The target is a nucleotidyltransferase family protein from Paenibacillus alginolyticus, possibly a single domain of it.

Target sequence: MIMPKLIEAKSVKCSTIRSLNQSEISAIHDLYPLIVREFGPIEIILFGSKARGDHTEYSDVDLLIFTSAKDNWTNLSKLSSITFDVNIKYGTGLSCKIANVSQWEDPDYFTLPFPKNVREAAINIVL

Starting minibinder sequence: MLEEELDEYIEIAFQDIVRKFSGEEALEEFKDFLEELSPELLEALRAEYAEAGEEVSESDLLWKAFTAVTRAFNRYGREHRRRERERRQ

The two are predicted to dock like this:
């Protein structure tokens, strides 16, 4: 269990999330092992418009990837390259962010606008 | 405002790539652009947040930069896939 306790997101089976279409569900299933190979154990949080339910037909799928890996340039580039390949394969718009667990447990970070907005509508995706 | 300026920067790079390359070659160039997305973009974003007096973490800044690029690529990829499907019909 990697996700910090300060994020109390409900767990939902990926295939049952109504804001995700079949291509997006398939893309997330393919994405998961690729990221685990690169970064080790992860948990995936859906956030943004598809978690809030105010998305459009053209909305990206905003995914937060909880990991022990540092949220730095090198790791963001690796994650983005993996995500790009998956998006091409499935014709999807996944948008992934690294969430370093230690940072998300830090009160100086936890109170910033982004993590606050994530907490308002986050869904823990179970595969 | 910040997102609009970032989008324009990426759109210029996008247009330059599609003028020089096509099909899968253009997609490879976009992937290379993403991997080489320079600290210049991050510095520009950081300066804009500082000028506006908005507090932002380093990780959120990095994500905003990569999100802008990946959203442009996603739009291009979806359009490219759609054109391929229509051509086969």
């Amino acid at each position: 269990m990697i996700m910090p306790k300060l994020i109390e997101a409900k767990s939902v089976k990926c295939s049952t999330i109504r804001s995700l279409n079949q291509s997006e569900i398939s893309a997330i299933h393919d994405l998961y092992p690729l990221i685990v190979r690169e970064f080790g154990p992860i948990e995936i949080i859906l956030f943004g418009s598809k978690a809030r339910g105010d998305h459009t037909e053209y909305s990206d799928v905003d995914l937060l990837i909880f990991t022990s890996a540092k949220d730095n340039w090198t790791n963001l580039s690796k994650l983005s390259s993996i995500t790009f390949d998956v998006n091409i394969k499935y014709g999807t718009g996944l948008s992934c962010k690294i969430a370093n667990v230690s940072q998300w447990e830090d009160p100086d970070y936890f109170t910033l606008p982004f993590p606050k907005n994530v907490r308002e509508a986050a869904i823990n995706i179970v595969l | 405002m910040l997102e609009e300026e970032l989008d324009e920067y990426i759109e210029i790079a996008f247009q330059d790539i599609v003028r020089k390359f096509s099909g899968e070659e253009a997609l490879e160039e976009f992937k290379d652009f993403l991997e080489e997305l320079s600290p210049e973009l991050l510095e520009a974003l950081r300066a804009e947040y500082a000028e506006a007096g908005e507090e932002v973490s380093e990780s959120d800044l990095l994500w905003k930069a990569f999100t802008a690029v990946t959203r442009a690529f996603n739009r291009y990829g979806r359009e490219h896939r759609r054109r391929e499907r229509e051509r086969r019909q």

Every structure and binding outcome here comes from prediction, and none from measurement.

## Step 1: Position 63

Trp63, in the binder's third helix, rests against target Phe47, Lys97 and Phe114. What does p.Trp63Glu do?

Prediction: The variant is a far better predicted binder and becomes the parent sequence. Glu63 gives up the aromatic contacts and forms a salt bridge with target Lys97, suggesting that a complementary charge suits this spot better than a large ring.

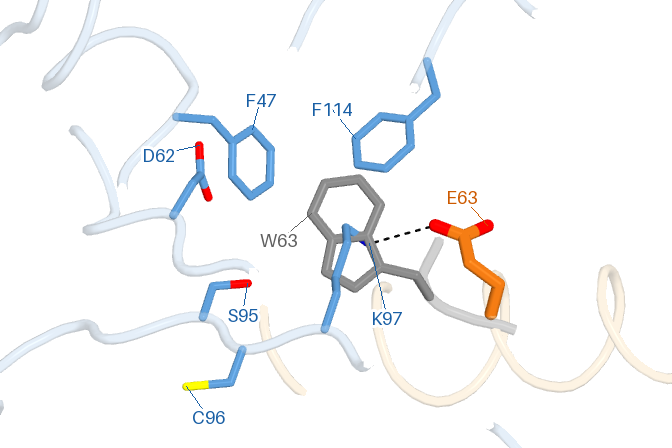
p.Trp63Glu near target Phe47, Lys97 and Phe114, with the old side chain gray, the new one orange and target residues blue. These views use one predicted model apiece and draw its polar contacts as dashes; the text follows the consensus of the predictions, so the two can differ.

## Step 2: Positions 37, 73 and 81

Binder Leu37 makes a backbone hydrogen bond to target Trp73, binder Phe73 lies against target Phe84 and Ile88, and binder Arg81 hydrogen-bonds to the backbone of target Gly91. How does p.Leu37Val/p.Phe73Trp/p.Arg81Gly fare?

Prediction: Predicted affinity decreases sharply, and no reliable binding arrangement emerges. Tryptophan may crowd its neighbors and glycine removes an interacting side chain, but the effects cannot be separated. The parent sequence stays.

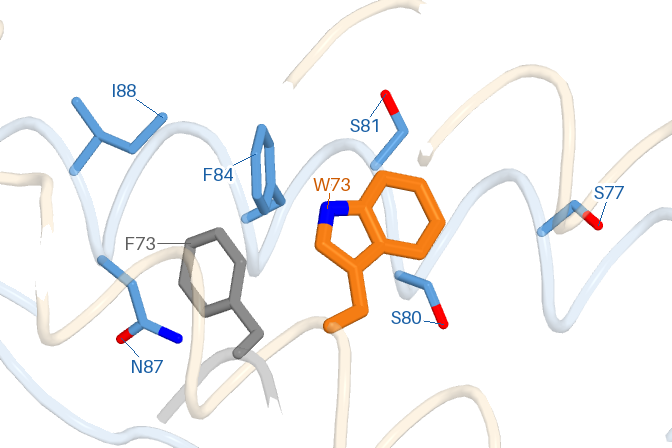
p.Phe73Trp with target Phe84, Asn87 and Ile88.

## Step 3: Positions 62 and 78

Binder Leu62 nestles against target Asn72, Trp73 and Leu76. Binder Arg78 pairs with target Asp60 and hydrogen-bonds to the backbone of target Tyr58. What follows from p.Leu62Trp/p.Arg78Val?

Prediction: This is a much poorer predicted binder, with an uncertain placement, and it is dropped. Valine cannot make arginine's salt bridge, and tryptophan may be too bulky; either could be responsible.

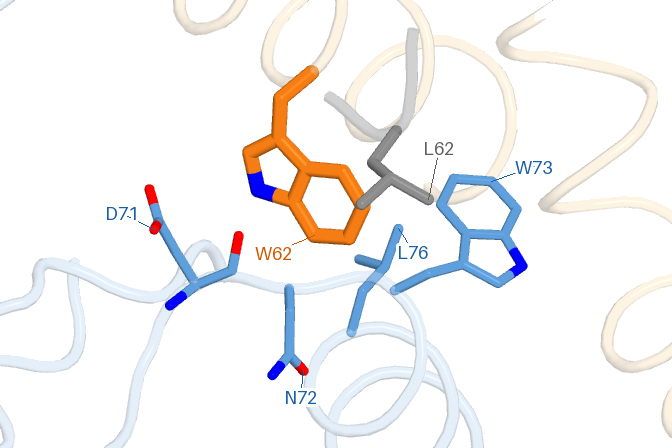
p.Leu62Trp beside target Asn72, Trp73 and Leu76.

## Step 4: Positions 11, 63 and 71

Binder Glu63 pairs with target Lys97, while binder Glu11 and Arg71 have no consistent target partner. What is the effect of p.Glu11Ala/p.Glu63Trp/p.Arg71Lys?

Prediction: Predicted affinity decreases greatly, leaving no dependable complex, so the parent sequence stands. Losing the salt bridge probably matters. However, the starting design has a defined interface with Trp63, so the other substitutions may contribute.

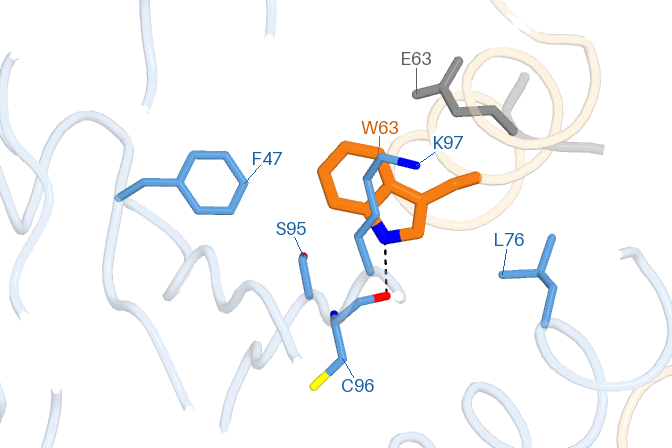
p.Glu63Trp near target Phe47, Leu76 and Lys97.

## Step 5: Position 76

Tyr76, in the binder's third helix, makes no lasting contact with the target. Does p.Tyr76Asn matter?

Prediction: The variant is a far poorer predicted binder, cannot be placed reliably and is discarded. Target contacts do not explain this. The ring may support the binder's own fold, and asparagine is also a weak helix former.

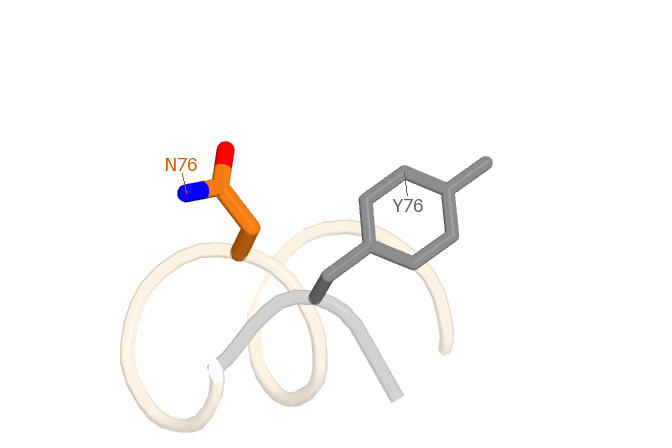
p.Tyr76Asn, with the variant overlaid on the earlier design's pose and no target residue near enough to draw.

## Step 6: Positions 39, 62 and 73

Binder Pro39 and Leu62 both touch target Trp73, and binder Phe73 meets target Phe84 and Ile88. What happens with p.Pro39Glu/p.Leu62Tyr/p.Phe73Trp?

Prediction: A large decrease in predicted affinity follows, without a convincing complex. Two larger side chains and a new charge may disrupt the nonpolar packing, though none is tested alone here. None is kept.

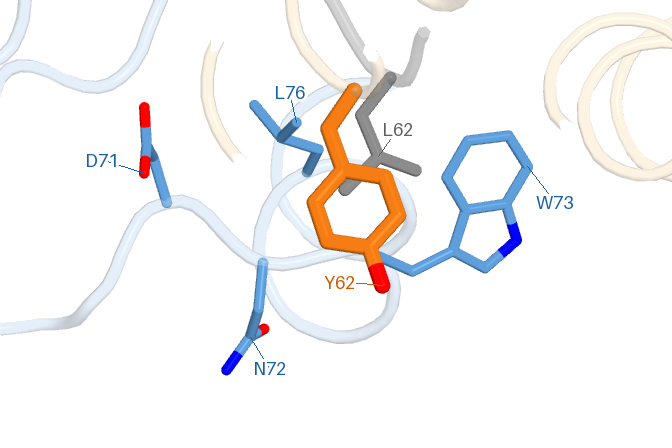
p.Leu62Tyr with target Asn72, Trp73 and Leu76.

## Step 7: Positions 62, 66 and 70

Binder Leu62 and Phe66 share target Trp73 and Leu76, with Phe66 also reaching target Ser77 and Ser80. Binder Thr70 touches target Phe84 and Ser95. How does the target respond to p.Leu62Lys/p.Phe66Gln/p.Thr70Ser?

Prediction: The result is a much poorer predicted binder and is set aside. The binder shifts, with Lys62 pairing with target Asp71, Gln66 hydrogen-bonding to the backbone of target Ile98, and Ser70 to target Ser95. These polar bonds apparently fail to repay the lost packing of positions 62 and 66 against target Trp73.

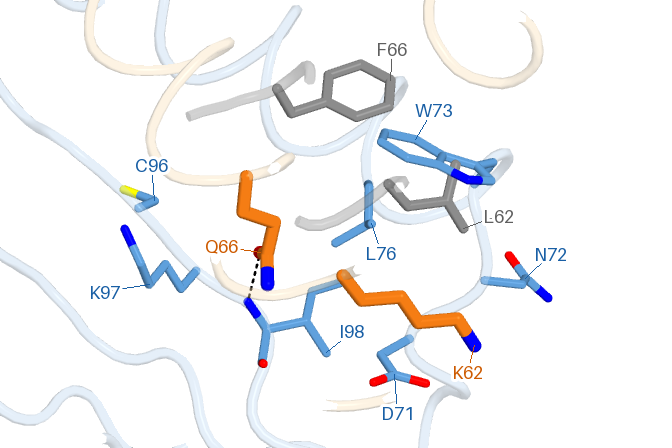
p.Leu62Lys/p.Phe66Gln among target Asp71, Trp73, Leu76, Lys97 and Ile98.

## Step 8: Position 74

Binder Asn74 hydrogen-bonds to target Asp60 and Asn87 and to the backbone of target Gly93 and Leu94. What comes of p.Asn74Trp?

Prediction: Predicted affinity decreases steeply, and the binder's position becomes uncertain. A compact amide can both donate and accept hydrogen bonds, a role the bulky indole is unlikely to fill. Asn74 stays.

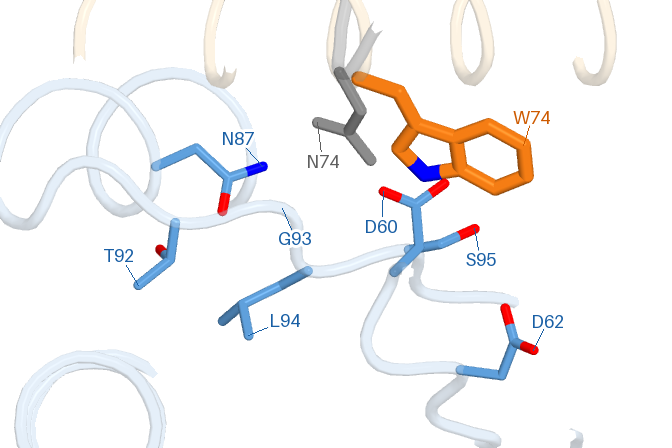
p.Asn74Trp amid target Asp60, Asn87, Gly93 and Leu94.

## Step 9: Position 73

Binder Phe73 sits against target Phe84 and Ile88. How does p.Phe73Val compare?

Prediction: It is a far poorer predicted binder, with no trustworthy placement, so Phe73 remains. Valine is probably too short to cover this hydrophobic patch. Both tryptophan variants also fare badly, albeit with other substitutions, hinting that the fit matters more than size alone.

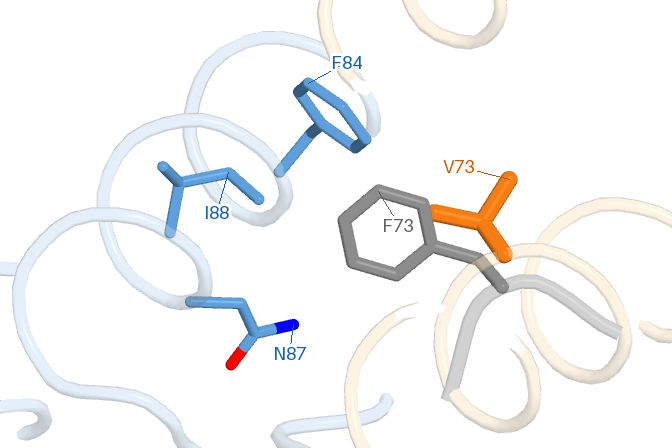
p.Phe73Val facing target Phe84, Asn87 and Ile88.

## Step 10: Positions 31 and 69

Lys31, in the binder's second helix, lies along target Ser81 and Phe84 and forms a salt bridge with target Asp85. Binder Val69 also touches target Phe84. What does p.Lys31Met/p.Val69Ile bring?

Prediction: Predicted affinity decreases markedly, no clear complex forms, and the pair is dropped. Methionine has a similar reach to lysine but lacks its charge, while isoleucine may crowd the packing. Their shares are unknown.

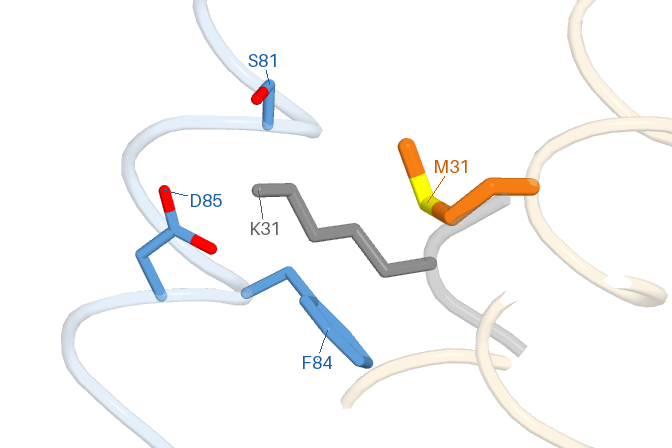
p.Lys31Met alongside target Ser81, Phe84 and Asp85.

## Step 11: Positions 31 and 66

Binder Lys31 pairs with target Asp85, and binder Phe66 covers target Trp73, Leu76, Ser77 and Ser80. Where does p.Lys31Phe/p.Phe66Gln lead?

Prediction: It gives a much poorer predicted binder whose placement is unresolved. The likely costs are a lost salt bridge and a polar group on a largely nonpolar surface. The parent sequence is unchanged.

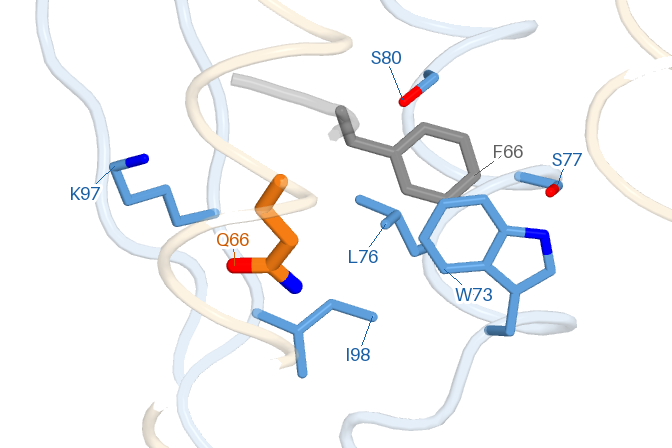
p.Phe66Gln near target Trp73, Leu76, Ser77 and Ser80.

## Step 12: Positions 8 and 38

Glu8, in the binder's first helix, has no regular target contact, and Ser38, in its second, only grazes target Trp73. What does p.Glu8Arg/p.Ser38Ala change?

Prediction: Predicted affinity increases, and this becomes the parent sequence. Neither new residue gains a contact, so the cause is unclear. Elsewhere, binder Glu35 engages target Ser81 and Phe84 and binder Leu42 meets target Trp73, while some other contacts fade. Alanine's preference for helices or the altered surface charge might help.

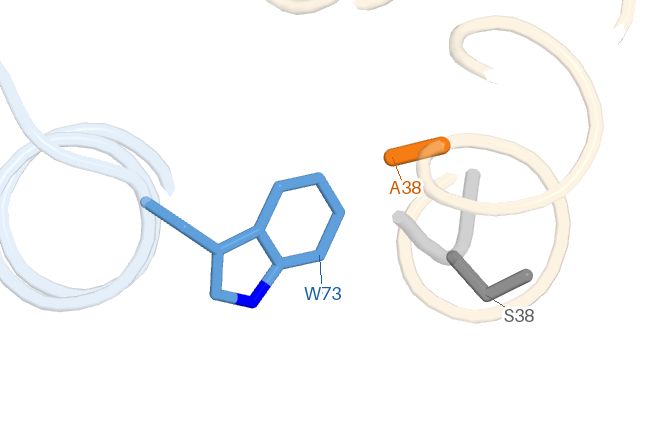
p.Ser38Ala beside target Trp73, with the old binder overlaid on the new pose.

## Step 13: Position 62

Binder Leu62 still rests against target Asn72, Trp73 and Leu76. What is the result of p.Leu62Phe?

Prediction: The variant is a far poorer predicted binder without a reliable pose, and Leu62 stays. This lone substitution echoes the tryptophan and tyrosine combinations, suggesting that an aromatic ring does not fit here.

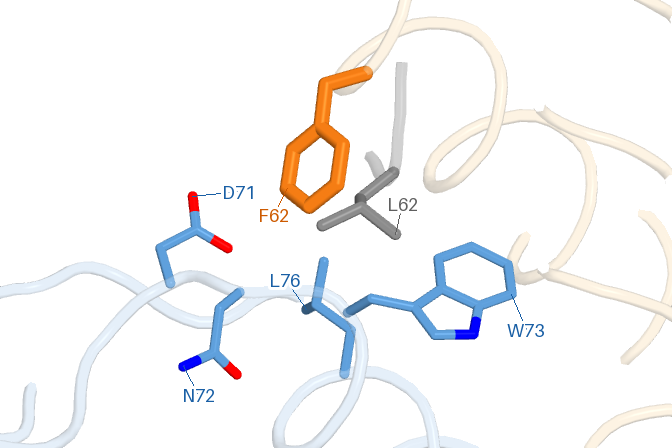
p.Leu62Phe next to target Asn72, Trp73 and Leu76.

## Step 14: Position 69

Binder Val69 now only brushes target Phe84. Does p.Val69Ala make a difference?

Prediction: Predicted affinity decreases sharply, so the substitution is rejected. Ala69 brushes the same residue, leaving the loss unexplained by contacts. Valine may fit closely within the binder, which would also be consistent with the poor isoleucine combination.

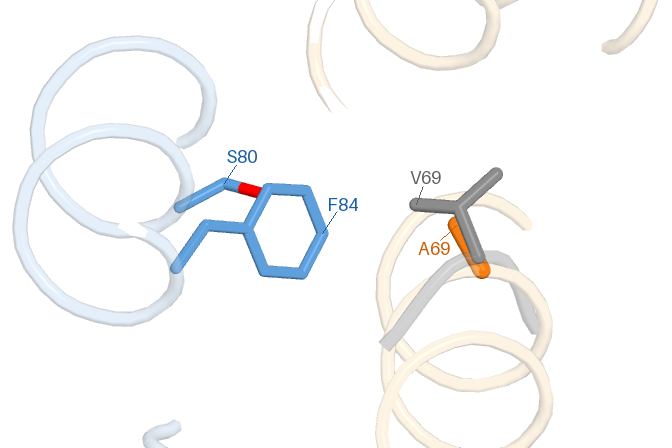
p.Val69Ala near target Ser80 and Phe84.

## Step 15: Positions 24 and 34

Binder Glu24 leans on target Ile88, and binder Leu34 has slight contact with target Phe84. How does p.Glu24Ile/p.Leu34Val perform?

Prediction: It is a much poorer predicted binder and is not kept. Val34 packs more closely against target Phe84, but Ile24 hardly reaches target Ile88, and binder Glu35 loses its contact with Phe84. Two beta-branched side chains may also unsettle the second helix.

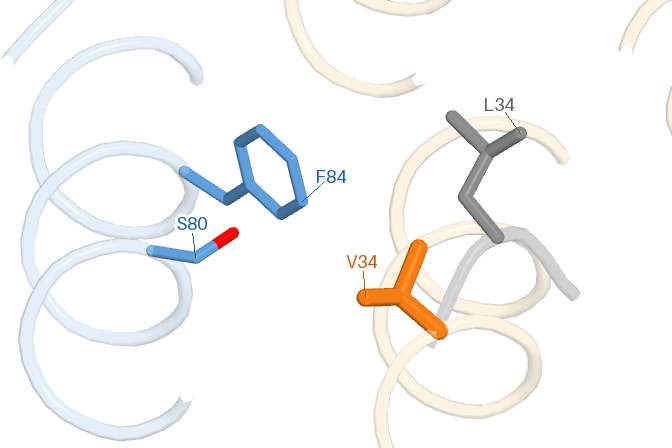
p.Leu34Val with target Ser80 and Phe84.

## Step 16: Positions 28, 63 and 67

Binder Glu28 touches target Ile88 and lies near the similarly charged target Asp85. Binder Glu63 forms a salt bridge with target Lys97, and binder Thr67 hydrogen-bonds to that lysine. What does p.Glu28Tyr/p.Glu63Asp/p.Thr67Asp do?

Prediction: This better predicted binder becomes the parent sequence. Tyr28 keeps the contact with target Ile88 without the repulsion, and both aspartates form salt bridges with target Lys97. Binder Arg71 also pairs with target Asp60. Improved charge matching is a plausible cause, though no single substitution can be credited.

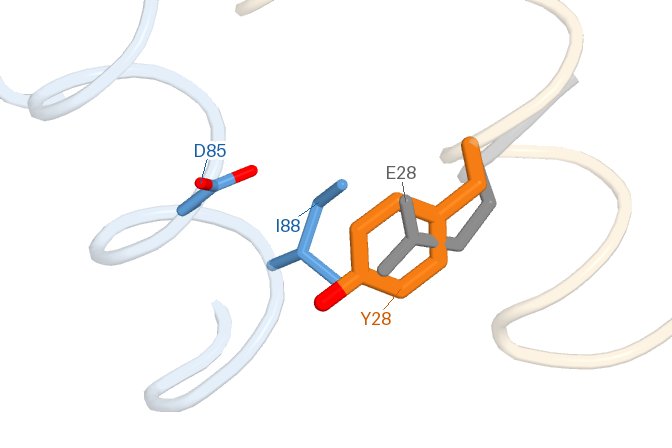
p.Glu28Tyr beside target Asp85 and Ile88.

## Step 17: Positions 50, 62 and 66

Binder Ala50 has no steady target partner, whereas binder Leu62 and Phe66 both contact target Trp73 and Leu76. What happens with p.Ala50Glu/p.Leu62Ala/p.Phe66Leu?

Prediction: Predicted affinity is about the same, and the parent sequence is retained. Glu50 finds no partner, Ala62 touches only target Trp73, and Leu66 keeps target Trp73, Leu76 and Ser77. Binder Ala38 also settles against that tryptophan. Smaller nonpolar residues seem to preserve enough packing.

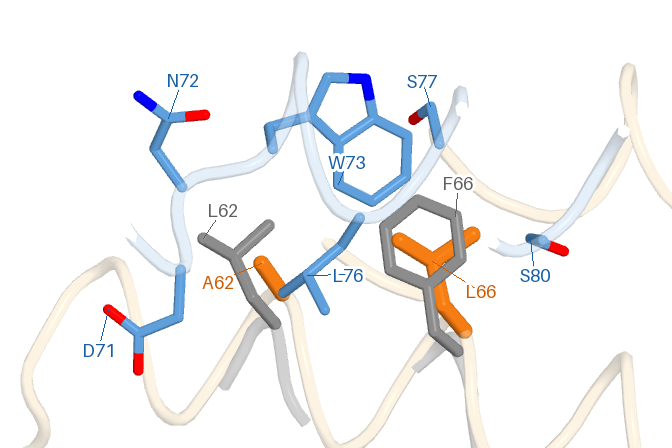
p.Leu62Ala/p.Phe66Leu among target Asn72, Trp73, Leu76, Ser77 and Ser80.

## The resulting design

The best design comes from step 16 and differs from the start by p.Glu8Arg/p.Glu28Tyr/p.Ser38Ala/p.Trp63Asp/p.Thr67Asp. It is a far better predicted binder than the starting design, with a confidently modelled interface.

Final sequence: MLEEELDRYIEIAFQDIVRKFSGEEALYEFKDFLEELAPELLEALRAEYAEAGEEVSESDLLDKAFDAVTRAFNRYGREHRRRERERRQ

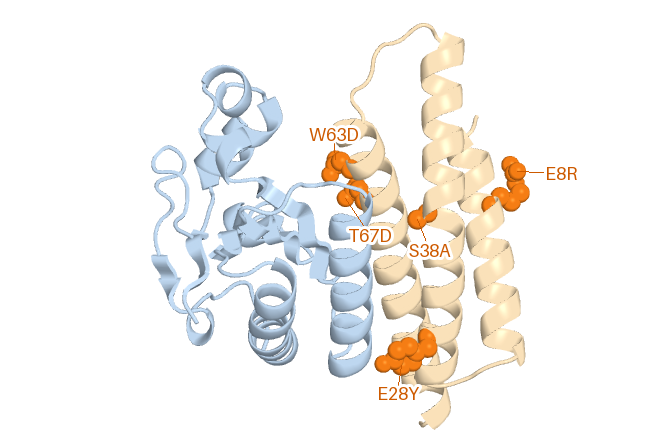
The whole final complex, with the target pale blue, the binder pale orange and side chains that differ from the start as orange spheres.

## What this target wants

The predictions favor a binder whose second and third helices cover two hydrophobic patches. Target Trp73 and Leu76 take nonpolar side chains at binder positions 62 and 66: leucine and phenylalanine, or alanine and leucine in the combination tried. Target Phe84 and Ile88 take binder Phe73, with Tyr28 alongside on Ile88.

Around these patches, the predictions favor matched charges and hydrogen bonds. Acidic residues at binder positions 63 and 67 meet target Lys97, binder Lys31 meets target Asp85, and binder Arg71 and Arg78 meet target Asp60. Binder Asn74 supplies a compact hydrogen-bonding group, and binder Arg81 reaches the backbone of target Gly91.

In the binder, the predictions argue against aromatic rings at 62, tryptophan at 63 or 74, and valine at 73. Glutamine at 66, tryptophan at 73 and loss of the charge at 31 also look unfavorable, though only tested in combinations. Binder Val69 and Tyr76 are worth keeping despite little or no target contact, since replacing either alone greatly decreases predicted affinity.